User: The target is an ImmA/IrrE family metallo-endopeptidase from an unclassified Mesorhizobium.

Target sequence: MSNLTAEVIEEQASLVRRKLNIENVPAFDMYCVLEKLQQMAKKFSFRCALEDELGDNEATMNDETGTLVVQENVLDDVKAGRTRARFTIAHELGHYFLGHEGHRRRNPKGVYAGSTEWAEESEANIFASYLLVPTKLAWDEKSPEEISDRFQVSLRAAEIAFERVQAARRKAMGQKRRLPDSVIDFLKEAREKGYRVKSDISDLDQ

Starting binder: MRRLSPEGRREAQREFAEEFLRARLRTLMRDEGSSEEEAAREIASGEGIRDRFGFESEEELLAFLRSL

The predicted pose of the binder on its target:
Amino acid sequence: MSNLTAEVIEEQASLVRRKLNIENVPAFDMYCVLEKLQQMAKKFSFRCALEDELGDNEATMNDETGTLVVQENVLDDVKAGRTRARFTIAHELGHYFLGHEGHRRRNPKGVYAGSTEWAEESEANIFASYLLVPTKLAWDEKSPEEISDRFQVSLRAAEIAFERVQAARRKAMGQKRRLPDSVIDFLKEAREKGYRVKSDISDLDQ
Amino acid sequence: MRRLSPEGRREAQREFAEEFLRARLRTLMRDEGSSEEEAAREIASGEGIRDRFGFESEEELLAFLRSL
Repeated sequence: MSNLTAEVIEEQASLVRRKLNIENVPAFDMYCVLEKLQQMAKKFSFRCALEDELGDNEATMNDETGTLVVQENVLDDVKAGRTRARFTIAHELGHYFLGHEGHRRRNPKGVYAGSTEWAEESEANIFASYLLVPTKLAWDEKSPEEISDRFQVSLRAAEIAFERVQAARRKAMGQKRRLPDSVIDFLKEAREKGYRVKSDISDLDQ
Repeated sequence: MRRLSPEGRREAQREFAEEFLRARLRTLMRDEGSSEEEAAREIASGEGIRDRFGFESEEELLAFLRSL
């Protein structure tokens, strides 16, 4: 499977929320999500990692068994609602729901070559962002801080989500990308000197 | 409906797969201009997708996608 579009990833995250009846719950209980998925999904389970099983990794999705293996302290943080742990689990759920083959691609002979590994990690991050901060639910949030508080995500994750929501709002309203200020200044100067300006430059009107 | 008997679990699991795969089909057809058959073959070739949704072969998943 080649790189997934953001639209596909958003739709998958929305389906997860809907199937788990959390579509409209901003800061859903991630531990409850894991328990429900284990009951409802055909090949999903989760457990605590054995000693040294994960090394430095906080969690990993075993792509052959559908088993999410989590460090004990990370699982405790999930139960406590801590933002980093919630994101870590959401990221691994992205690998699950998007069908990533990370384990098989990372065989002992080496790390994945080229862009495939980075694409999967990027897709999983995008999935986590949509799962934790749905665009429609965050539509009217006024700042990253409000998103961070309401959706229980780090300020960094909230900044990324806020930018995404603002971009979606601009697209929905048909807003054009603003011309760079230097281009606007140049065109305004040309008009002041009597030159004809032929481009559609609504930005000059303010 | 949220209480799951063994039969209810199997139905929920298949419904889970169906909705995700329909969405992926629709998106591939819309975004890449693929025919339904082309999109189904693309999805079915994904080993991770087959494993995650419990399909044992490309052929089994392709048959499922065609039934949608």

Model: The structures and binding effects are computed rather than measured, so they may be mistaken.

User: What does the first step, E32H/D51N/R52T, do to the binder?

Model: Binder E32 grazes target S2, D51 forms a salt bridge with target R104, and R52 contacts target D63, Y96 and H100. The replacements bring a predicted gain, making this the parent for subsequent steps. T52 rests against target Y96 and hydrogen-bonds to its backbone, N51 brushes target K43, D63 and E64, and H32 grazes target N3. Small, neutral polar residues may suit 51 and 52, though this step isolates neither.

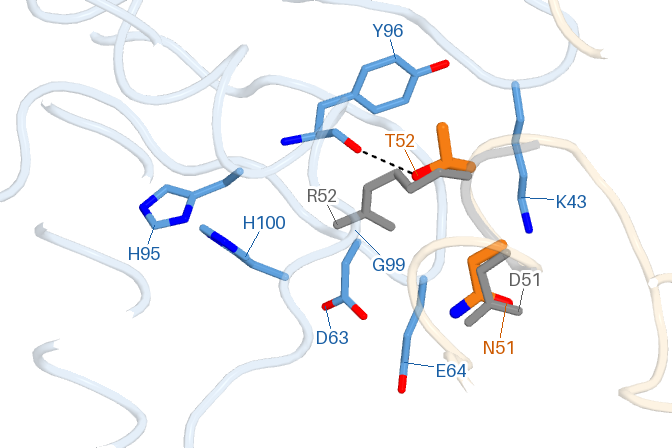
Binder R52T and D51N, old side chains gray and new ones orange, with target K43, D63, E64 and Y96 in blue. Dashes in these pictures mark polar contacts in a single prediction; the description keeps to bonds found in a majority of the models.

User: What about R3T/R30N/H32Y?

Model: Binder R3 has no lasting partner, R30 pairs with target E11, and H32 grazes target N3. The predicted loss is large, and the variant cannot be placed reliably. Removing the salt bridge may contribute, but the other replacements could too.

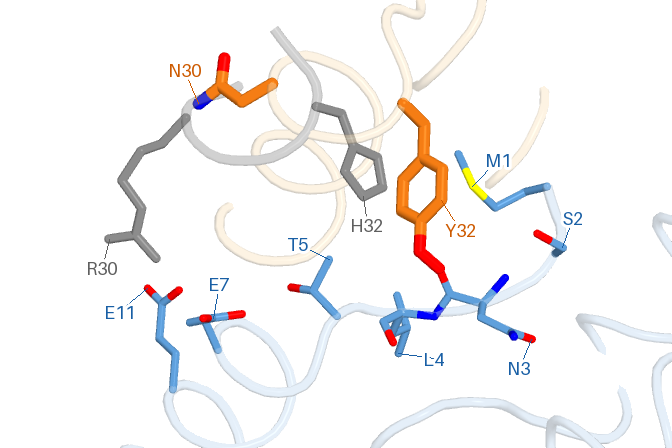
Binder H32Y and R30N with target S2, N3, E7 and E11.

User: How does F16P/E47D/T52D fare?

Model: Binder F16 lies against target K19 and F97, while E47 and T52 hydrogen-bond to target E101 and Y96, respectively. This step is predicted to weaken binding greatly, leaving no dependable arrangement. Proline may disrupt the binder's first helix, and D52 adds negative charge near an acidic region of the target.

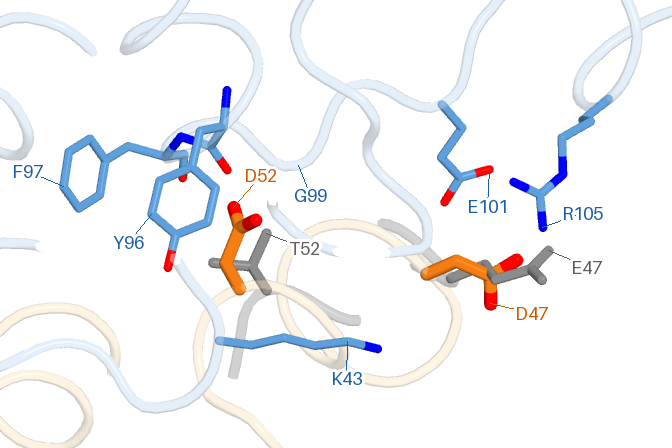
Binder T52D and E47D, overlaid on the parent's pose, with target Y96, G99 and E101.

User: And E47Q alone?

Model: Binder E47 makes a backbone hydrogen bond to target E101, with their negative charges close together. Glutamine is predicted to impair binding. It keeps the bond and removes the apparent repulsion, so the contacts do not explain the loss.

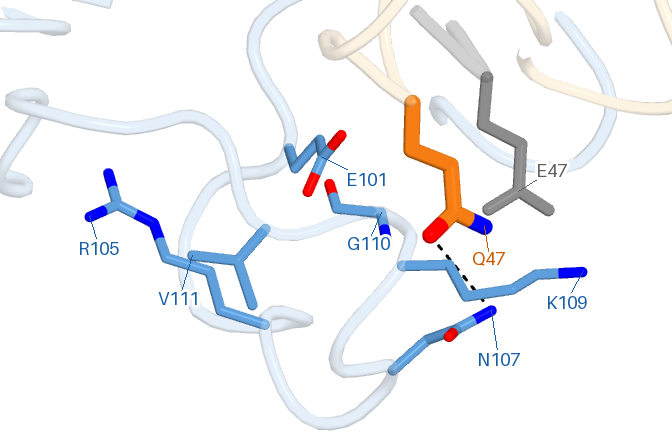
Binder E47Q with target E101, R105 and N107.

User: What happens with R9K/R24Y?

Model: Binder R9 touches target Q39 and hydrogen-bonds to its backbone, and R24 lies against target L4 and Q12. The result is a predicted loss. K9 only skims target Q38 and Q39, while Y24 meets target V8 and Q12 and bonds to the backbone of F97. The ring's contacts may not compensate for those the arginines give up.

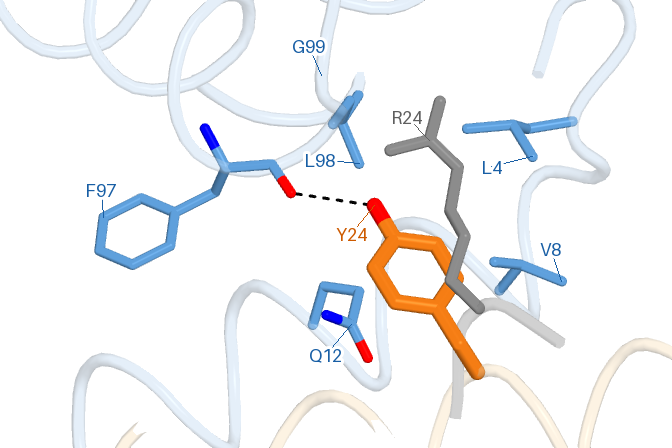
Binder R24Y with target L4, V8, Q12 and F97.

User: What does N51D do?

Model: Binder N51 lightly touches target K43, D63 and E64. Restoring aspartate causes a large predicted loss, with no trustworthy placement. Repulsion from target D63 and E64 is a plausible cause. The starting binder accommodates D51, but there its neighbor R52 may offset the charge.

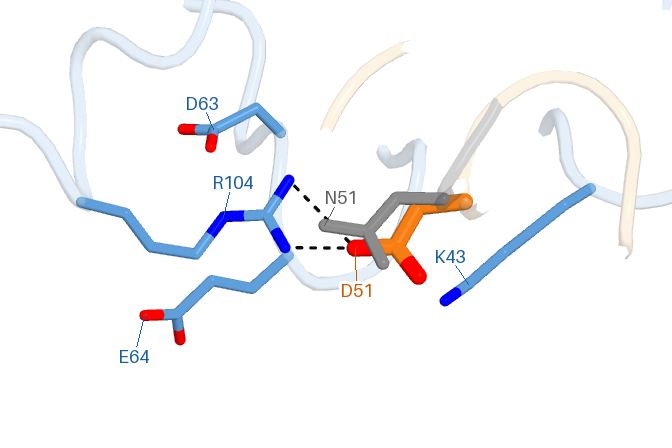
Binder N51D with target K43, D63, E64 and R104.

User: How about F16L/T52I?

Model: Binder F16 contacts target K19 and F97, and T52 hydrogen-bonds to the backbone of target Y96. The pair is predicted to impair binding severely, and the new contacts are uncertain. Leucine lacks the broad aromatic face and isoleucine lacks threonine's hydroxyl; either absence could matter.

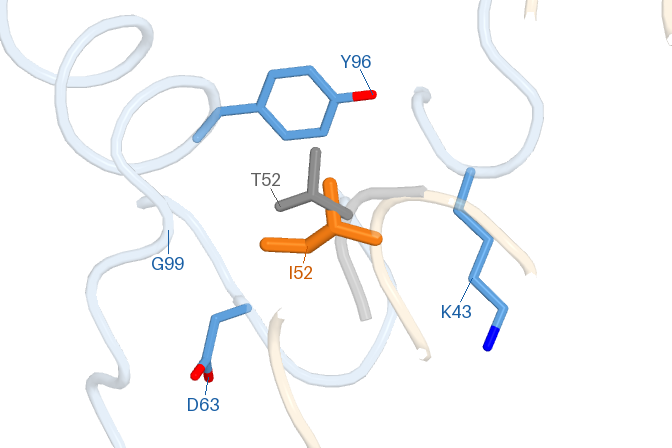
Binder T52I with target K43, D63, Y96 and G99.

User: What comes of T27H/I49L?

Model: Binder T27 touches target V8 and hydrogen-bonds to E11, while I49 sits against target G99. This step is predicted to strengthen binding and becomes the parent. H27 keeps the V8 contact without the hydrogen bond, L49 stays on G99, and binder T52 gains a backbone hydrogen bond to target Y96. The helices may settle more favorably, though binder E19 and D31 each give up an interaction.

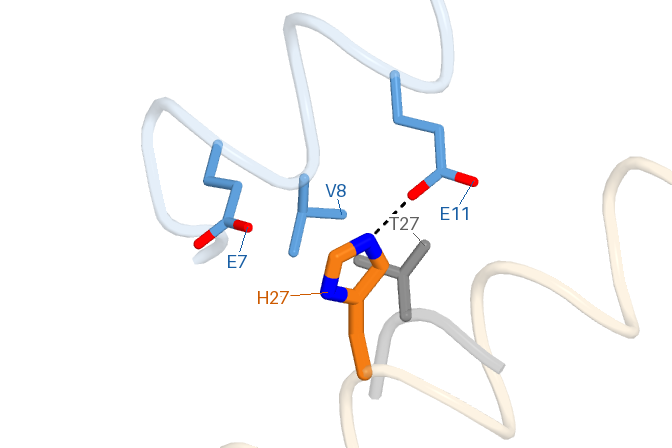
Binder T27H with target E7, V8 and E11.

User: And Q13L/F20M/E36K?

Model: Binder Q13 bonds to the backbone of target M40 and touches A41 and K42. Binder F20 nestles among target Q12, L15, V16 and F97, and E36 has no regular partner. Predicted binding is essentially unchanged, so the parent stays. Both L13 and M20 preserve the packing, and K36 remains unengaged. L13 loses its hydrogen bond while M20 gains a backbone bond to target Q12, perhaps balancing out.

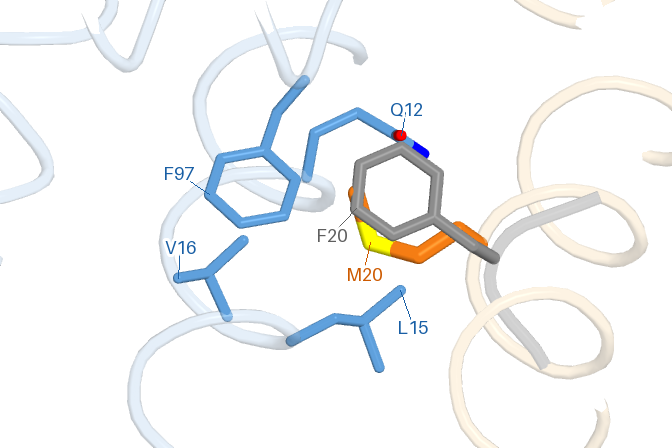
Binder F20M with target Q12, L15, V16 and F97.

User: What is the effect of E47R?

Model: In this parent, binder E47 forms a salt bridge with target R104 while still sitting beside E101. Arginine is predicted to improve binding and is carried forward. It keeps the backbone bond to target E101 and forms salt bridges with target D63 and E101. Since neutral glutamine gives a predicted loss, the benefit probably comes from adding attraction rather than simply removing a negative charge.

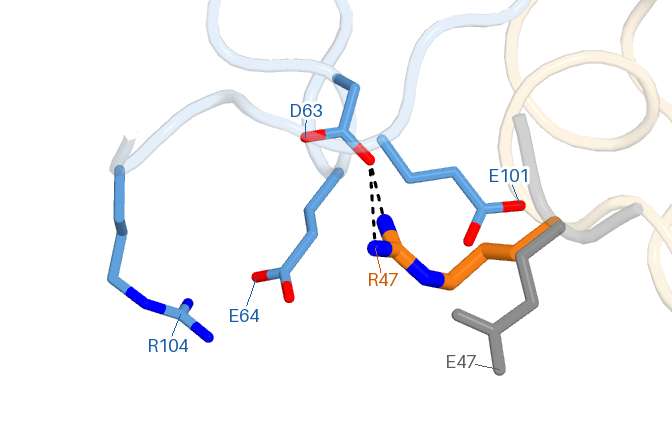
Binder E47R with target D63, E64, E101 and R104.

User: Where does H32F/G48A lead?

Model: Binder H32 skims target S2 and N3, and G48 makes a backbone hydrogen bond to target E101. A large predicted loss follows, with no reliable bound structure. Alanine's methyl group might crowd that close backbone approach, but its effect cannot be separated from phenylalanine's.

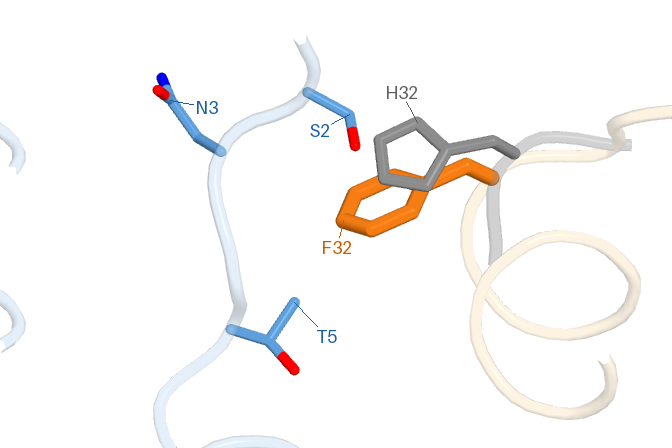
Binder H32F, overlaid on the parent's pose, with target S2, N3 and T5.

User: What about F20Y/D31E?

Model: Binder F20 sits among target Q12, L15, V16 and F97, while D31 grazes target T5 and V8. These replacements are predicted to weaken binding. Y20 hydrogen-bonds to target Q12 and the F97 backbone but leaves V16. Binder E31 reaches target T5, close to acidic E7. Lost hydrophobic packing or charge repulsion may outweigh the added bonds.

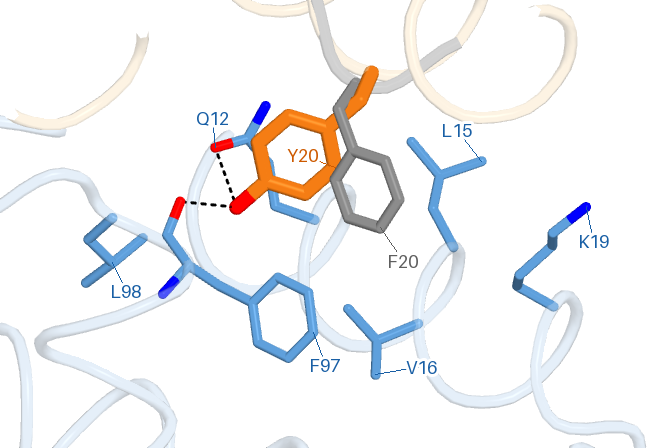
Binder F20Y with target Q12, L15, V16 and F97.

User: How does A12E compare?

Model: Binder A12 makes no persistent contact with the target. Predicted binding stays about level, and the parent is retained. Glutamate finds no partner either, which probably explains the indifference.

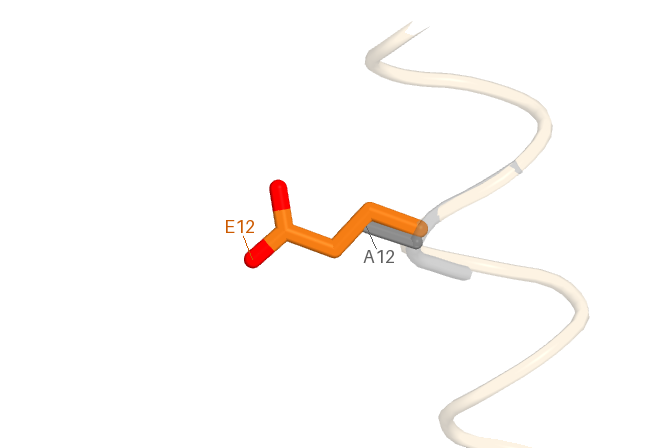
Binder A12E, with no target residue near enough to draw.

User: What happens with Q13L/E19M/R47Y?

Model: Binder Q13 touches target K42. Binder E19 forms salt bridges with target R18 and K19, as R47 does with target D63 and E101. Here the predicted loss is large. L13 scarcely reaches K42, M19 keeps only a contact with target L15, and Y47 packs and hydrogen-bonds within the target's acidic patch. Giving up charge pairs on both helices is the likely cost.

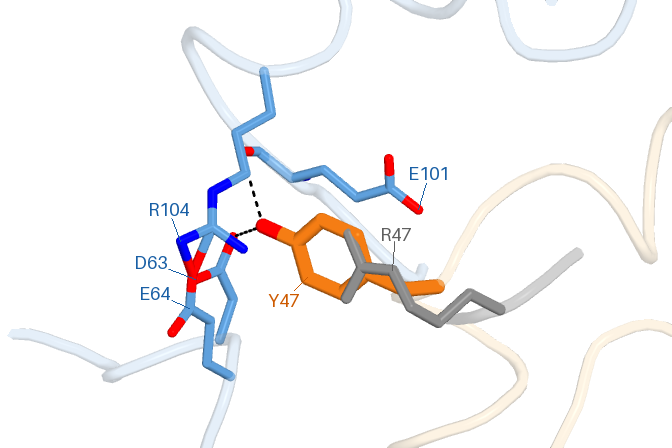
Binder R47Y with target D63, E64 and E101.

User: And F20M/A23V?

Model: Binder F20 contacts target Q12, L15, V16 and F97, and A23 rests on target E11. The pair yields a predicted gain and becomes the parent. Both positions keep their partners, M20 adds a backbone hydrogen bond to Q12, and binder F16 trades target M40 for L15 and V16. Flexible methionine and bulkier valine may seat the helix better together. F20M also appears in a neutral step, so it cannot take the credit alone.

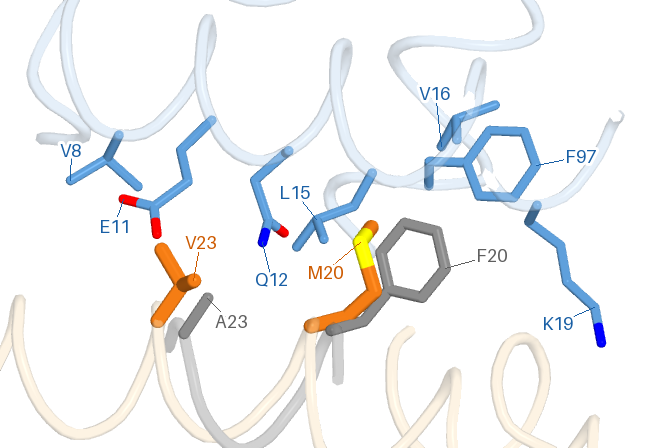
Binder F20M and A23V with target E11, Q12, L15, V16 and F97.

User: What does F16Y/N51W do?

Model: Binder F16 lies against target L15, V16, K19 and F97, while N51 now hydrogen-bonds to target K43 and the D63 backbone. The step is predicted to weaken binding sharply. Y16 loses L15 and V16, and W51 spreads over target K43, E64, T65 and G66 without those bonds. The hydroxyl may suit the hydrophobic patch poorly, and bulk may be no substitute for asparagine's polar contacts.

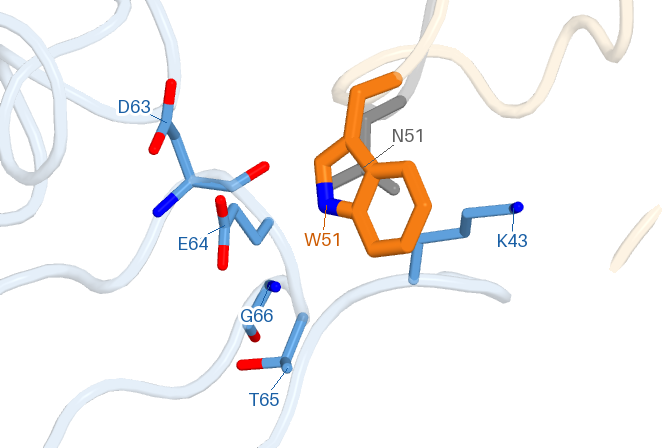
Binder N51W with target K43, D63, E64, T65 and G66.

User: How does M20L/G46Q fare?

Model: Binder M20 touches target Q12, L15, V16 and F97, and G46, in a loop, brushes target E101. This brings a large predicted loss. L20 no longer reaches V16, binder F16 slips off target L15 and V16, and Q46 has no stable partner. Branched leucine may fit less well, or the loop may need glycine's flexibility.

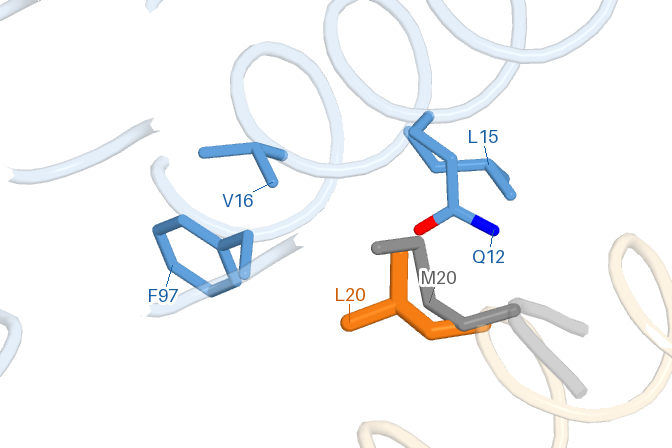
Binder M20L with target Q12, L15, V16 and F97.

User: What about M20F/R24F/L49E?

Model: Binder M20 occupies that same patch, R24 touches target L4 and Q12 and bonds to the L98 backbone, and L49 covers target G99. The combination is predicted to impair binding greatly. F20 exchanges target Q12 for K19, and F24 packs more widely but loses the hydrogen bond. Binder E49 leaves G99 and sits near target E101. Earlier parents accommodate F20, so that repulsion and the loss of arginine are likelier causes.

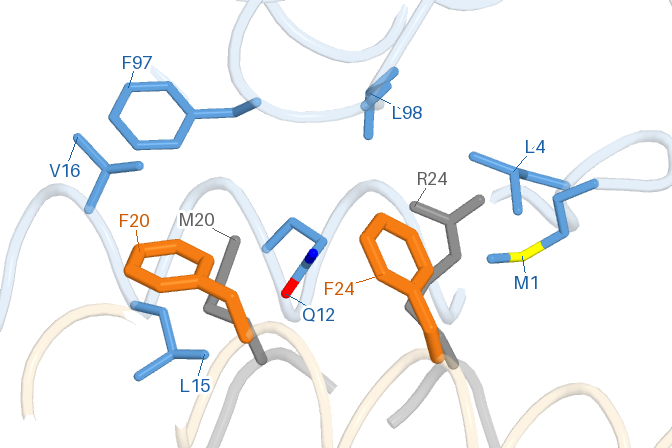
Binder M20F and R24F with target L4, Q12, L15, F97 and L98.

User: Which design comes out best overall?

Model: The binder carrying F20M/A23V/T27H/E32H/E47R/I49L/D51N/R52T, with a large predicted gain over the start.

Its sequence: MRRLSPEGRREAQREFAEEMLRVRLRHLMRDHGSSEEEAAREIASGRGLRNTFGFESEEELLAFLRSL

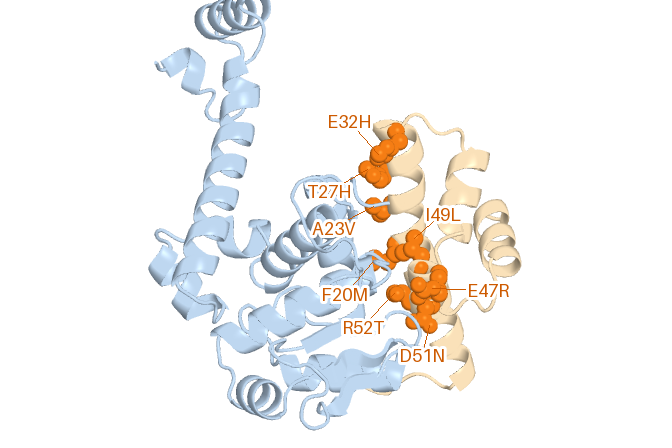
The final complex, target pale blue and binder pale orange, with side chains that differ from the start as orange spheres.

User: What does this target want from a binder?

Model: On the binder's first helix, the predictions favor hydrophobic F16 and M20 against target L15, V16 and F97. Around them, binder E19 and R26 pair with target R18 and E11, R24 bonds to the target's L98 backbone, and V23 and H27 rest on target E11 and V8.

On the third helix, they favor arginine at 47 for target D63 and E101, and neutral asparagine over aspartate at 51. These preferences have the clearest support, since single replacements test them. The best design also has binder G48 close to target E101, hydrophobic L49 over target G99, and small, polar T52 bonding to the target's Y96 backbone.

The predictions disfavor added negative charge at binder positions 49, 51 and 52, replacing F16, tyrosine or leucine at 20, and enlarging G46, G48 or N51. Most of those warnings come from combined replacements, so each position's share remains uncertain.